Interviewer: What is the target, and where does the binder sit on it?

Designer: It is a YdhG-like domain-containing protein from Bacillota. An antibody Fv is modelled against a site made of strands, loops and parts of helices. All structures and binding outcomes here are computed predictions, not measurements.

Interviewer: The target sequence is: MEKDIIDEYIQNQDENVQEILVNVRKIIETALPEFTISLAYGMPTYKSKRNLIHFAANKNHLGVYPTPKVIEAFSDELKEYKTSKGAVQFPYNKPIPYELIGKMAKYSYDLYTR

The starting design is: VH: QVQLQESGPGLVKPSETLSLTCTVSGGSEDGYWIYWGWIRQPPGKGLEWIGSIDVQLDPNYNPSLKSRVTISVDTSKNQFSLKMNSMTAADTAVYYCAREDVLETEEDEEFEEEEESYWGQGTLVTVSS VL: QSALTQPPSVSGAPGQRVAISCTGSSANINSETELHWYQQLPRTAPKLLIYGNNQRHSGVPDRFSGSQSGTSASLVITGLQPEDEADYFCQSYDFVKNAAVFGTGTKVTVL

Folding the sequences together gives this model.
Amino acid sequence: MEKDIIDEYIQNQDENVQEILVNVRKIIETALPEFTISLAYGMPTYKSKRNLIHFAANKNHLGVYPTPKVIEAFSDELKEYKTSKGAVQFPYNKPIPYELIGKMAKYSYDLYTR
Amino acid sequence: QVQLQESGPGLVKPSETLSLTCTVSGGSEDGYWIYWGWIRQPPGKGLEWIGSIDVQLDPNYNPSLKSRVTISVDTSKNQFSLKMNSMTAADTAVYYCAREDVLETEEDEEFEEEEESYWGQGTLVTVSS
Amino acid sequence: QSALTQPPSVSGAPGQRVAISCTGSSANINSETELHWYQQLPRTAPKLLIYGNNQRHSGVPDRFSGSQSGTSASLVITGLQPEDEADYFCQSYDFVKNAAVFGTGTKVTVL
């Protein structure tokens, strides 16, 4: 089978972040009961009825875009990270909280598919 | 209603630097922006994407222009800027700023999202001695 | 870098159907990419017409439709009206170049 668009995205990133992106992909896809993928806004995107969560390899951080409602719902867990409306930054020089990312993905799914 | 307006010099000398600013007026209480971009169109020709910046302020540039382009946002002033070095006659074009917003509405405890694309009117930049 | 390829012009009489092709490569048009269409009336900025290959933007008449197959996309206008005379551009994202890319543009003339 051909590589999908998220595989292509990851392979085009710096080698030092590729493992992080593979792990992000794994945790999101484990958390989501059903999804399709695309490249929206140049970012790996998971959809079920609507866009649920995006991620991106930014210069100094992993960007995760789980929507404003999800950011609000996880404000306590995200208090040590830089956030904006609909997005959060996970610096590469700190451990990436993969389980938290998975919980945000699942919460987005539960919020927007029901 | 969100409106975008480009401002800057209409004439630039060869080898000099172009600086443009995109200013937002009006607003939507029900939405948020996801990225801003600069696009240009030489007279009588097609559209060329210059670059964009997302809500996390991480820029992305057209590879053919990347070495001479800088894009930035000043969120406190609602301003989006383009700086392009080493201008030549080939850079003569109408320059547009554009912004993608997500509009969220809540109806019967369900959320609906719509994508909106806003463009400025464009500003002609001529590169001539 | 390289633009998506569109015919330079198409024409039709009022009420007729016209189709505009947009041809790229697997790096910028495939089953997982999202392709958009813009309408540009004379001396105005482009406006979004179709997003996500086939979704009409708010307020766009249903006589406009989009589709994607293989490395190509198509915009179809049925029931052509005089106000449809404009330039039309497709736009996609090239995931090899990490860049947005526009089509070469098509002028629609209403006879």

Numbering runs sequentially along each chain, not by an antibody scheme. Does the heavy V55->F/E115->W variant bind less or more avidly than the start?

Designer: Far less avidly, by prediction, so the start remains the current lead. Heavy V55 in CDR-H2 rests against target Y65, and heavy E115 in CDR-H3 hydrogen-bonds to target Y41. The variant has no reliable placement, so its contacts are unknown. The large rings may not fit, but neither substitution can be blamed alone.

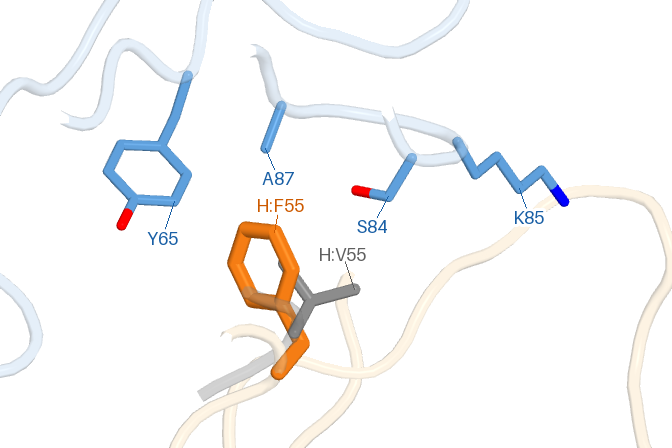
Heavy V55->F is shown with the old side chain gray, the new one orange, and target Y65, S84, K85 and A87 blue. The close-ups each come from a single predicted structure, whose polar contacts are dashed; some don't hold up in repeat predictions, and the text doesn't count them.

Interviewer: Say what light Y93->S does to the interaction.

Designer: It greatly loosens the predicted interaction and is dropped. Light Y93 in CDR-L3 lies against target L39 and G42, whereas the serine variant cannot be placed with confidence. Glycine leaves backbone exposed for a flat ring to cover, and serine is probably too small for that job.

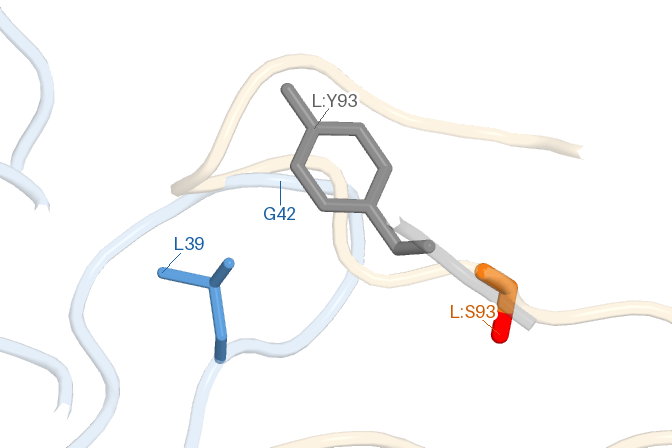
Light Y93->S is shown by target L39 and G42, with the variant laid onto the earlier design's pose.

Interviewer: Predict the consequence of light E32->W for target engagement.

Designer: Probably stronger engagement, and this becomes the current lead. The glutamate in CDR-L1 touches target D4, I5 and I37 and hydrogen-bonds to the I5 backbone. Tryptophan keeps those neighbours, adds target S38, and trades that bond for one between its own backbone and that of target L39. Heavy Y32 also gains contact with target G86. A broad ring plausibly suits the isoleucines better, while removing a negative charge beside target D4.

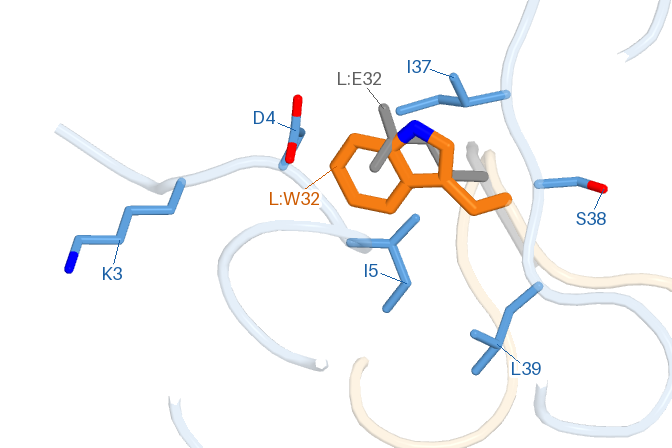
Light E32->W is shown among target D4, I5, I37, S38 and L39.

Interviewer: How does binding shift, if at all, with heavy D30->G/D54->T?

Designer: Predicted binding shifts downward, so the current lead stays. Heavy position 30 in CDR-H1 only grazes target K85 with either residue. Heavy D54 in CDR-H2 hydrogen-bonds to target N58 in the current lead, whereas threonine leans on target M43. Nearby backbone bonds form, but heavy Q56 loses its packing against target H61 and Y65. The loop may settle less well, though the round does not separate the substitutions.

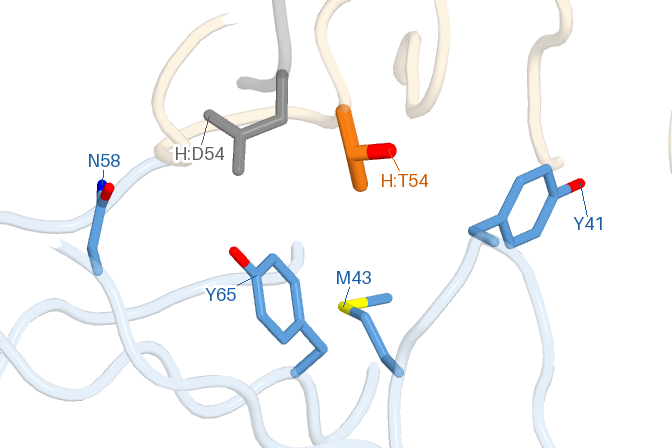
Heavy D54->T is shown with target Y41, M43, N58 and Y65.

Interviewer: Is heavy F111->L/E116->R a stronger binder than the current lead?

Designer: No, it is predicted to be about equivalent, and it is not kept. In CDR-H3, heavy F111 touches target K69, L111 and Y112, of which leucine retains only Y112. Heavy position 116 has no consistent contact before or after, and heavy E115 loses its packing against target Y41. The lost contacts seem to matter little, unless the arginine compensates.

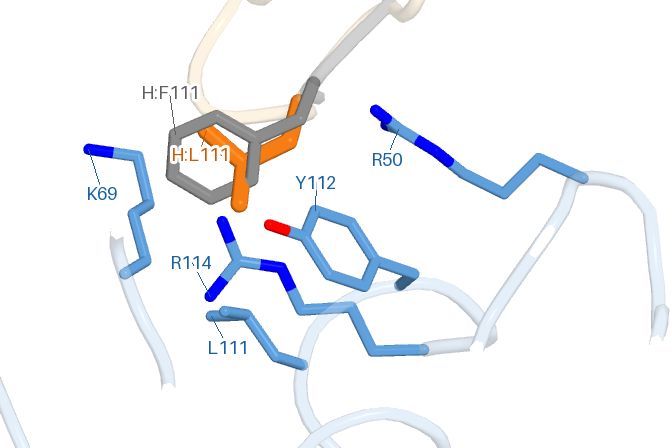
Heavy F111->L is shown near target K69, L111 and Y112.

Interviewer: What does heavy V55->L/E115->Y do to binding?

Designer: It weakens modelled binding and is set aside. Leucine still meets target Y65, and tyrosine still meets target Y41, but without the glutamate's hydrogen bond. Heavy Y35 also loses its bond to that residue's backbone, although heavy E100 gains one to the same tyrosine. Enlarging heavy positions 55 and 115 together has again fared worse, and either could be responsible.

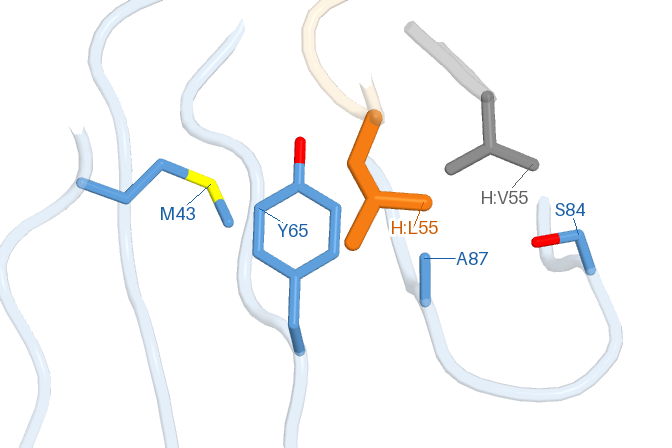
Heavy V55->L is shown with target M43, Y65, S84 and A87.

Interviewer: Does heavy W33->Y/light F95->V bind less or more avidly than the current lead?

Designer: More avidly in the prediction, and both substitutions are carried forward. Heavy W33 in CDR-H1 has no stable contact, while tyrosine fits against target Y41, H54 and Y65, hydrogen-bonding to H54 and the Y65 backbone. In CDR-L3, valine keeps the phenylalanine's contacts with target I5 and E8 and its backbone bond to N12, and adds target Y9 and L39. Heavy I34 and Y35 give up interactions with target Y41. Each smaller side chain may seat better, but the credit belongs to the pair.

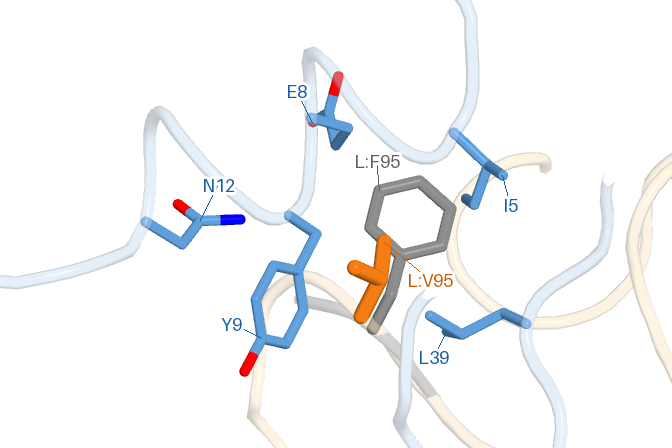
Light F95->V is shown among target I5, E8, Y9, N12 and L39.

Interviewer: Say what heavy E113->L/light Y93->T does to the interaction.

Designer: It loosens the computed interaction severely, so neither is kept. Heavy E113 in CDR-H3 forms a salt bridge with target R50 and hydrogen bonds with N51. A leucine side chain can do neither, and in a different overall pose it lies by target Y41, H54 and Y65. Light T93 loses the tyrosine's hold on target L39 and G42. Either loss could explain the rearrangement.

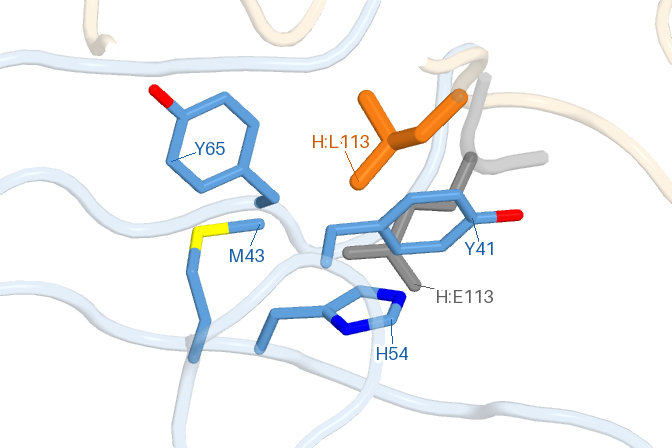
Heavy E113->L is shown by target Y41, M43, H54 and Y65, with the old binder laid onto the new pose.

Interviewer: Predict the consequence of light Y93->R for engagement.

Designer: Probably much weaker engagement, and the current lead stands. Arginine makes no lasting contact where tyrosine covers target L39 and G42. The pose shifts, and heavy Y32 comes away from target P68 and K85. With serine and threonine also faring badly, I infer that this patch favors an uncharged ring, and that length is no substitute.

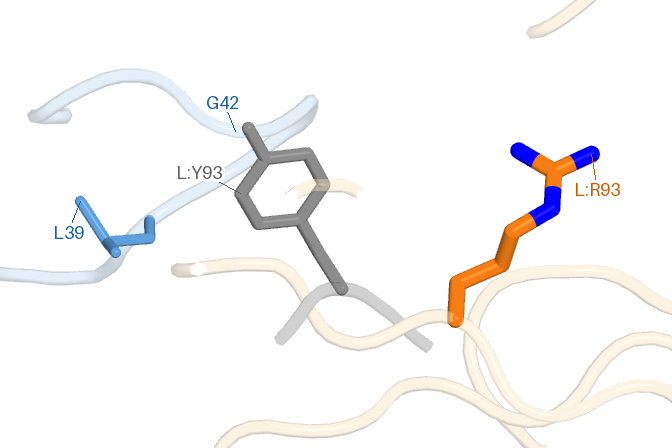
Light Y93->R is shown beside target L39 and G42.

Interviewer: How does binding shift, if at all, with heavy E113->Y?

Designer: It shifts downward in the model, so glutamate stays. Tyrosine still touches target R50 but gives up the salt bridge and the hydrogen bonds to target N51. Contacts also shuffle elsewhere, with heavy Y33 leaving target Y41. Because this substitution comes alone, it suggests that charge and hydrogen bonding matter more here than bulk.

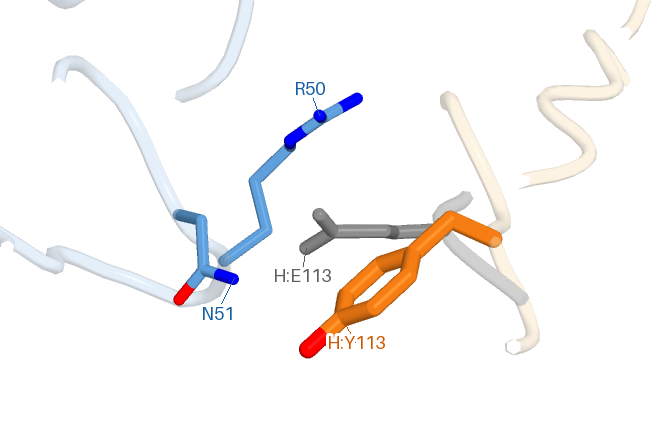
Heavy E113->Y is shown beside target R50 and N51.

Interviewer: Is heavy D54->Q/light V95->Y a stronger binder than the current lead?

Designer: No, it is predicted to be far weaker and is discarded. Heavy D54 now hydrogen-bonds to target Y65, while the longer glutamine turns to the backbone of target Y41. Light Y95 keeps target I5 and E8 but loses Y9, L39 and the backbone bond to N12. Like phenylalanine, it may be too bulky to sit where valine does, though the heavy substitution could equally carry the cost.

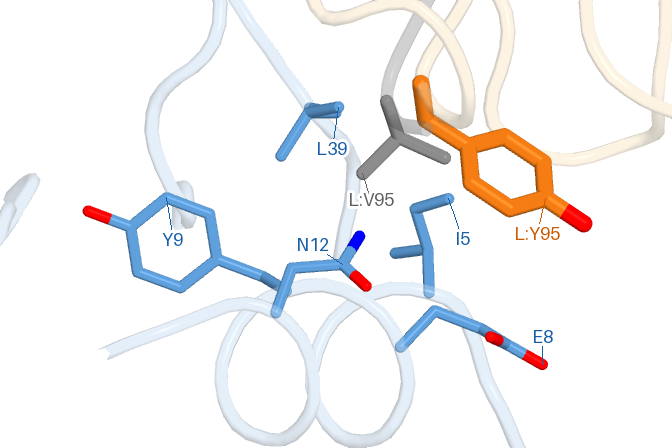
Light V95->Y is shown among target I5, E8, Y9, N12 and L39.

Interviewer: What does heavy E29->F/light E34->L do to binding?

Designer: It sharply weakens predicted binding, and both glutamates stay. Heavy E29 in CDR-H1 bonds through its backbone to target K85, whereas phenylalanine finds no steady partner. Light E34 in CDR-L1 hydrogen-bonds to target S38, touches A40 and forms a salt bridge with K47. Leucine keeps only the A40 contact. Losing these polar links is a likely cause, but their shares are unknown.

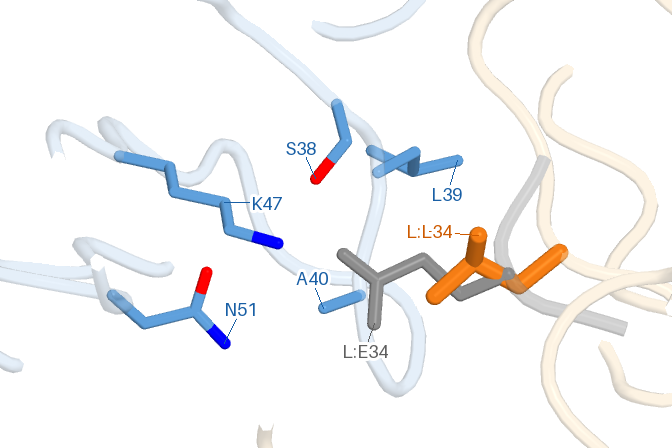
Light E34->L is shown with target S38, A40 and K47.

Interviewer: Does light N98->Q bind less or more avidly than the current lead?

Designer: More avidly, as computed, and it becomes the current lead. The asparagine in CDR-L3 has no regular contact, while glutamine hydrogen-bonds to the backbone of target N12. Its extra methylene presumably brings the amide within reach. Heavy E100 also gains packing against target Y41, while backbone bonds from light V95 to target N12 and from heavy D30 to target K85 disappear.

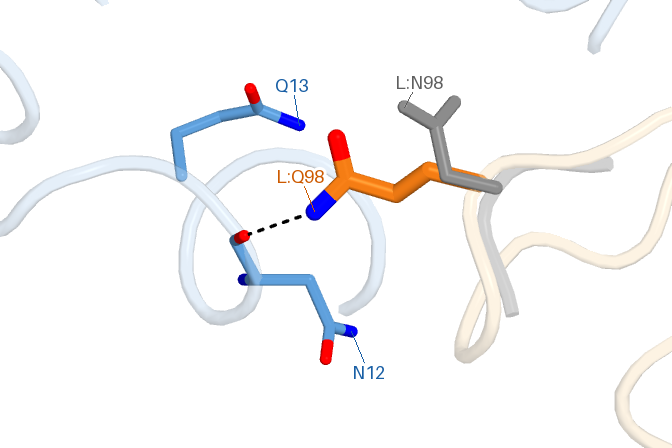
Light N98->Q is shown beside target N12 and Q13.

Interviewer: Say what heavy F111->L alone does to the interaction.

Designer: Nothing notable; the predicted interaction holds, and the current lead keeps phenylalanine. Leucine still touches target K69 and Y112 but loses target L111. As in the earlier paired round, a smaller hydrophobic side chain appears sufficient.

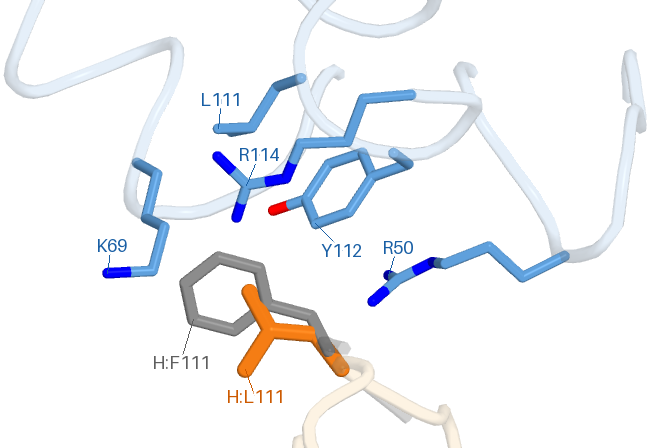
Heavy F111->L is shown with target R50, K69, L111, Y112 and R114.

Interviewer: Which design is best overall?

Designer: The one carrying heavy W33->Y and light E32->W/F95->V/N98->Q. It is predicted to bind far better than the start, with a confidently modelled interface.

Its sequence is: VH: QVQLQESGPGLVKPSETLSLTCTVSGGSEDGYYIYWGWIRQPPGKGLEWIGSIDVQLDPNYNPSLKSRVTISVDTSKNQFSLKMNSMTAADTAVYYCAREDVLETEEDEEFEEEEESYWGQGTLVTVSS VL: QSALTQPPSVSGAPGQRVAISCTGSSANINSWTELHWYQQLPRTAPKLLIYGNNQRHSGVPDRFSGSQSGTSASLVITGLQPEDEADYFCQSYDVVKQAAVFGTGTKVTVL

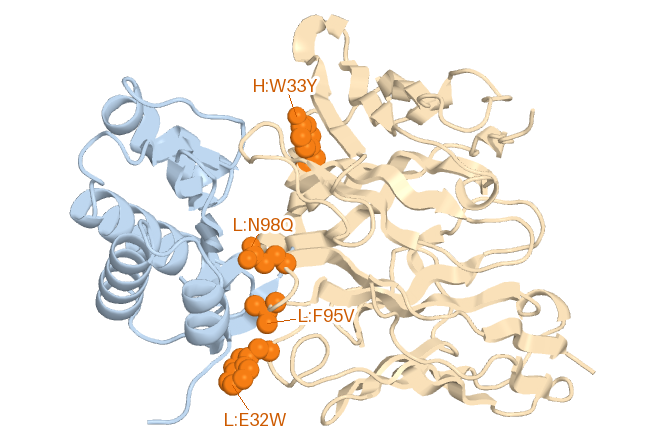
The whole final complex is shown with the target pale blue, the binder pale orange and the side chains that differ from the start as orange spheres.

Interviewer: What does this target want from a binder?

Designer: On the evidence of single substitutions, the predictions favor tyrosine at light 93 over target L39 and G42, and tryptophan at light 32 against target I5 and I37. They also favor glutamine at light 98 to reach the backbone of target N12, and glutamate at heavy 113 to pair with target R50 and N51.

Paired rounds give less certain support to glutamate at light 34 by target S38 and K47, a compact valine at light 95 by target Y9 and L39, and aspartate at heavy 54 by target Y65. Tyrosine at heavy 33 belongs to a favored pair, but its contacts do not persist in the final model. Heavy 111 accepts either phenylalanine or leucine.

The predictions argue against replacing the ring at light 93 with a small or charged side chain, enlarging heavy 55 and 115 together, and trading salt-bridging glutamates for leucine or an aromatic ring.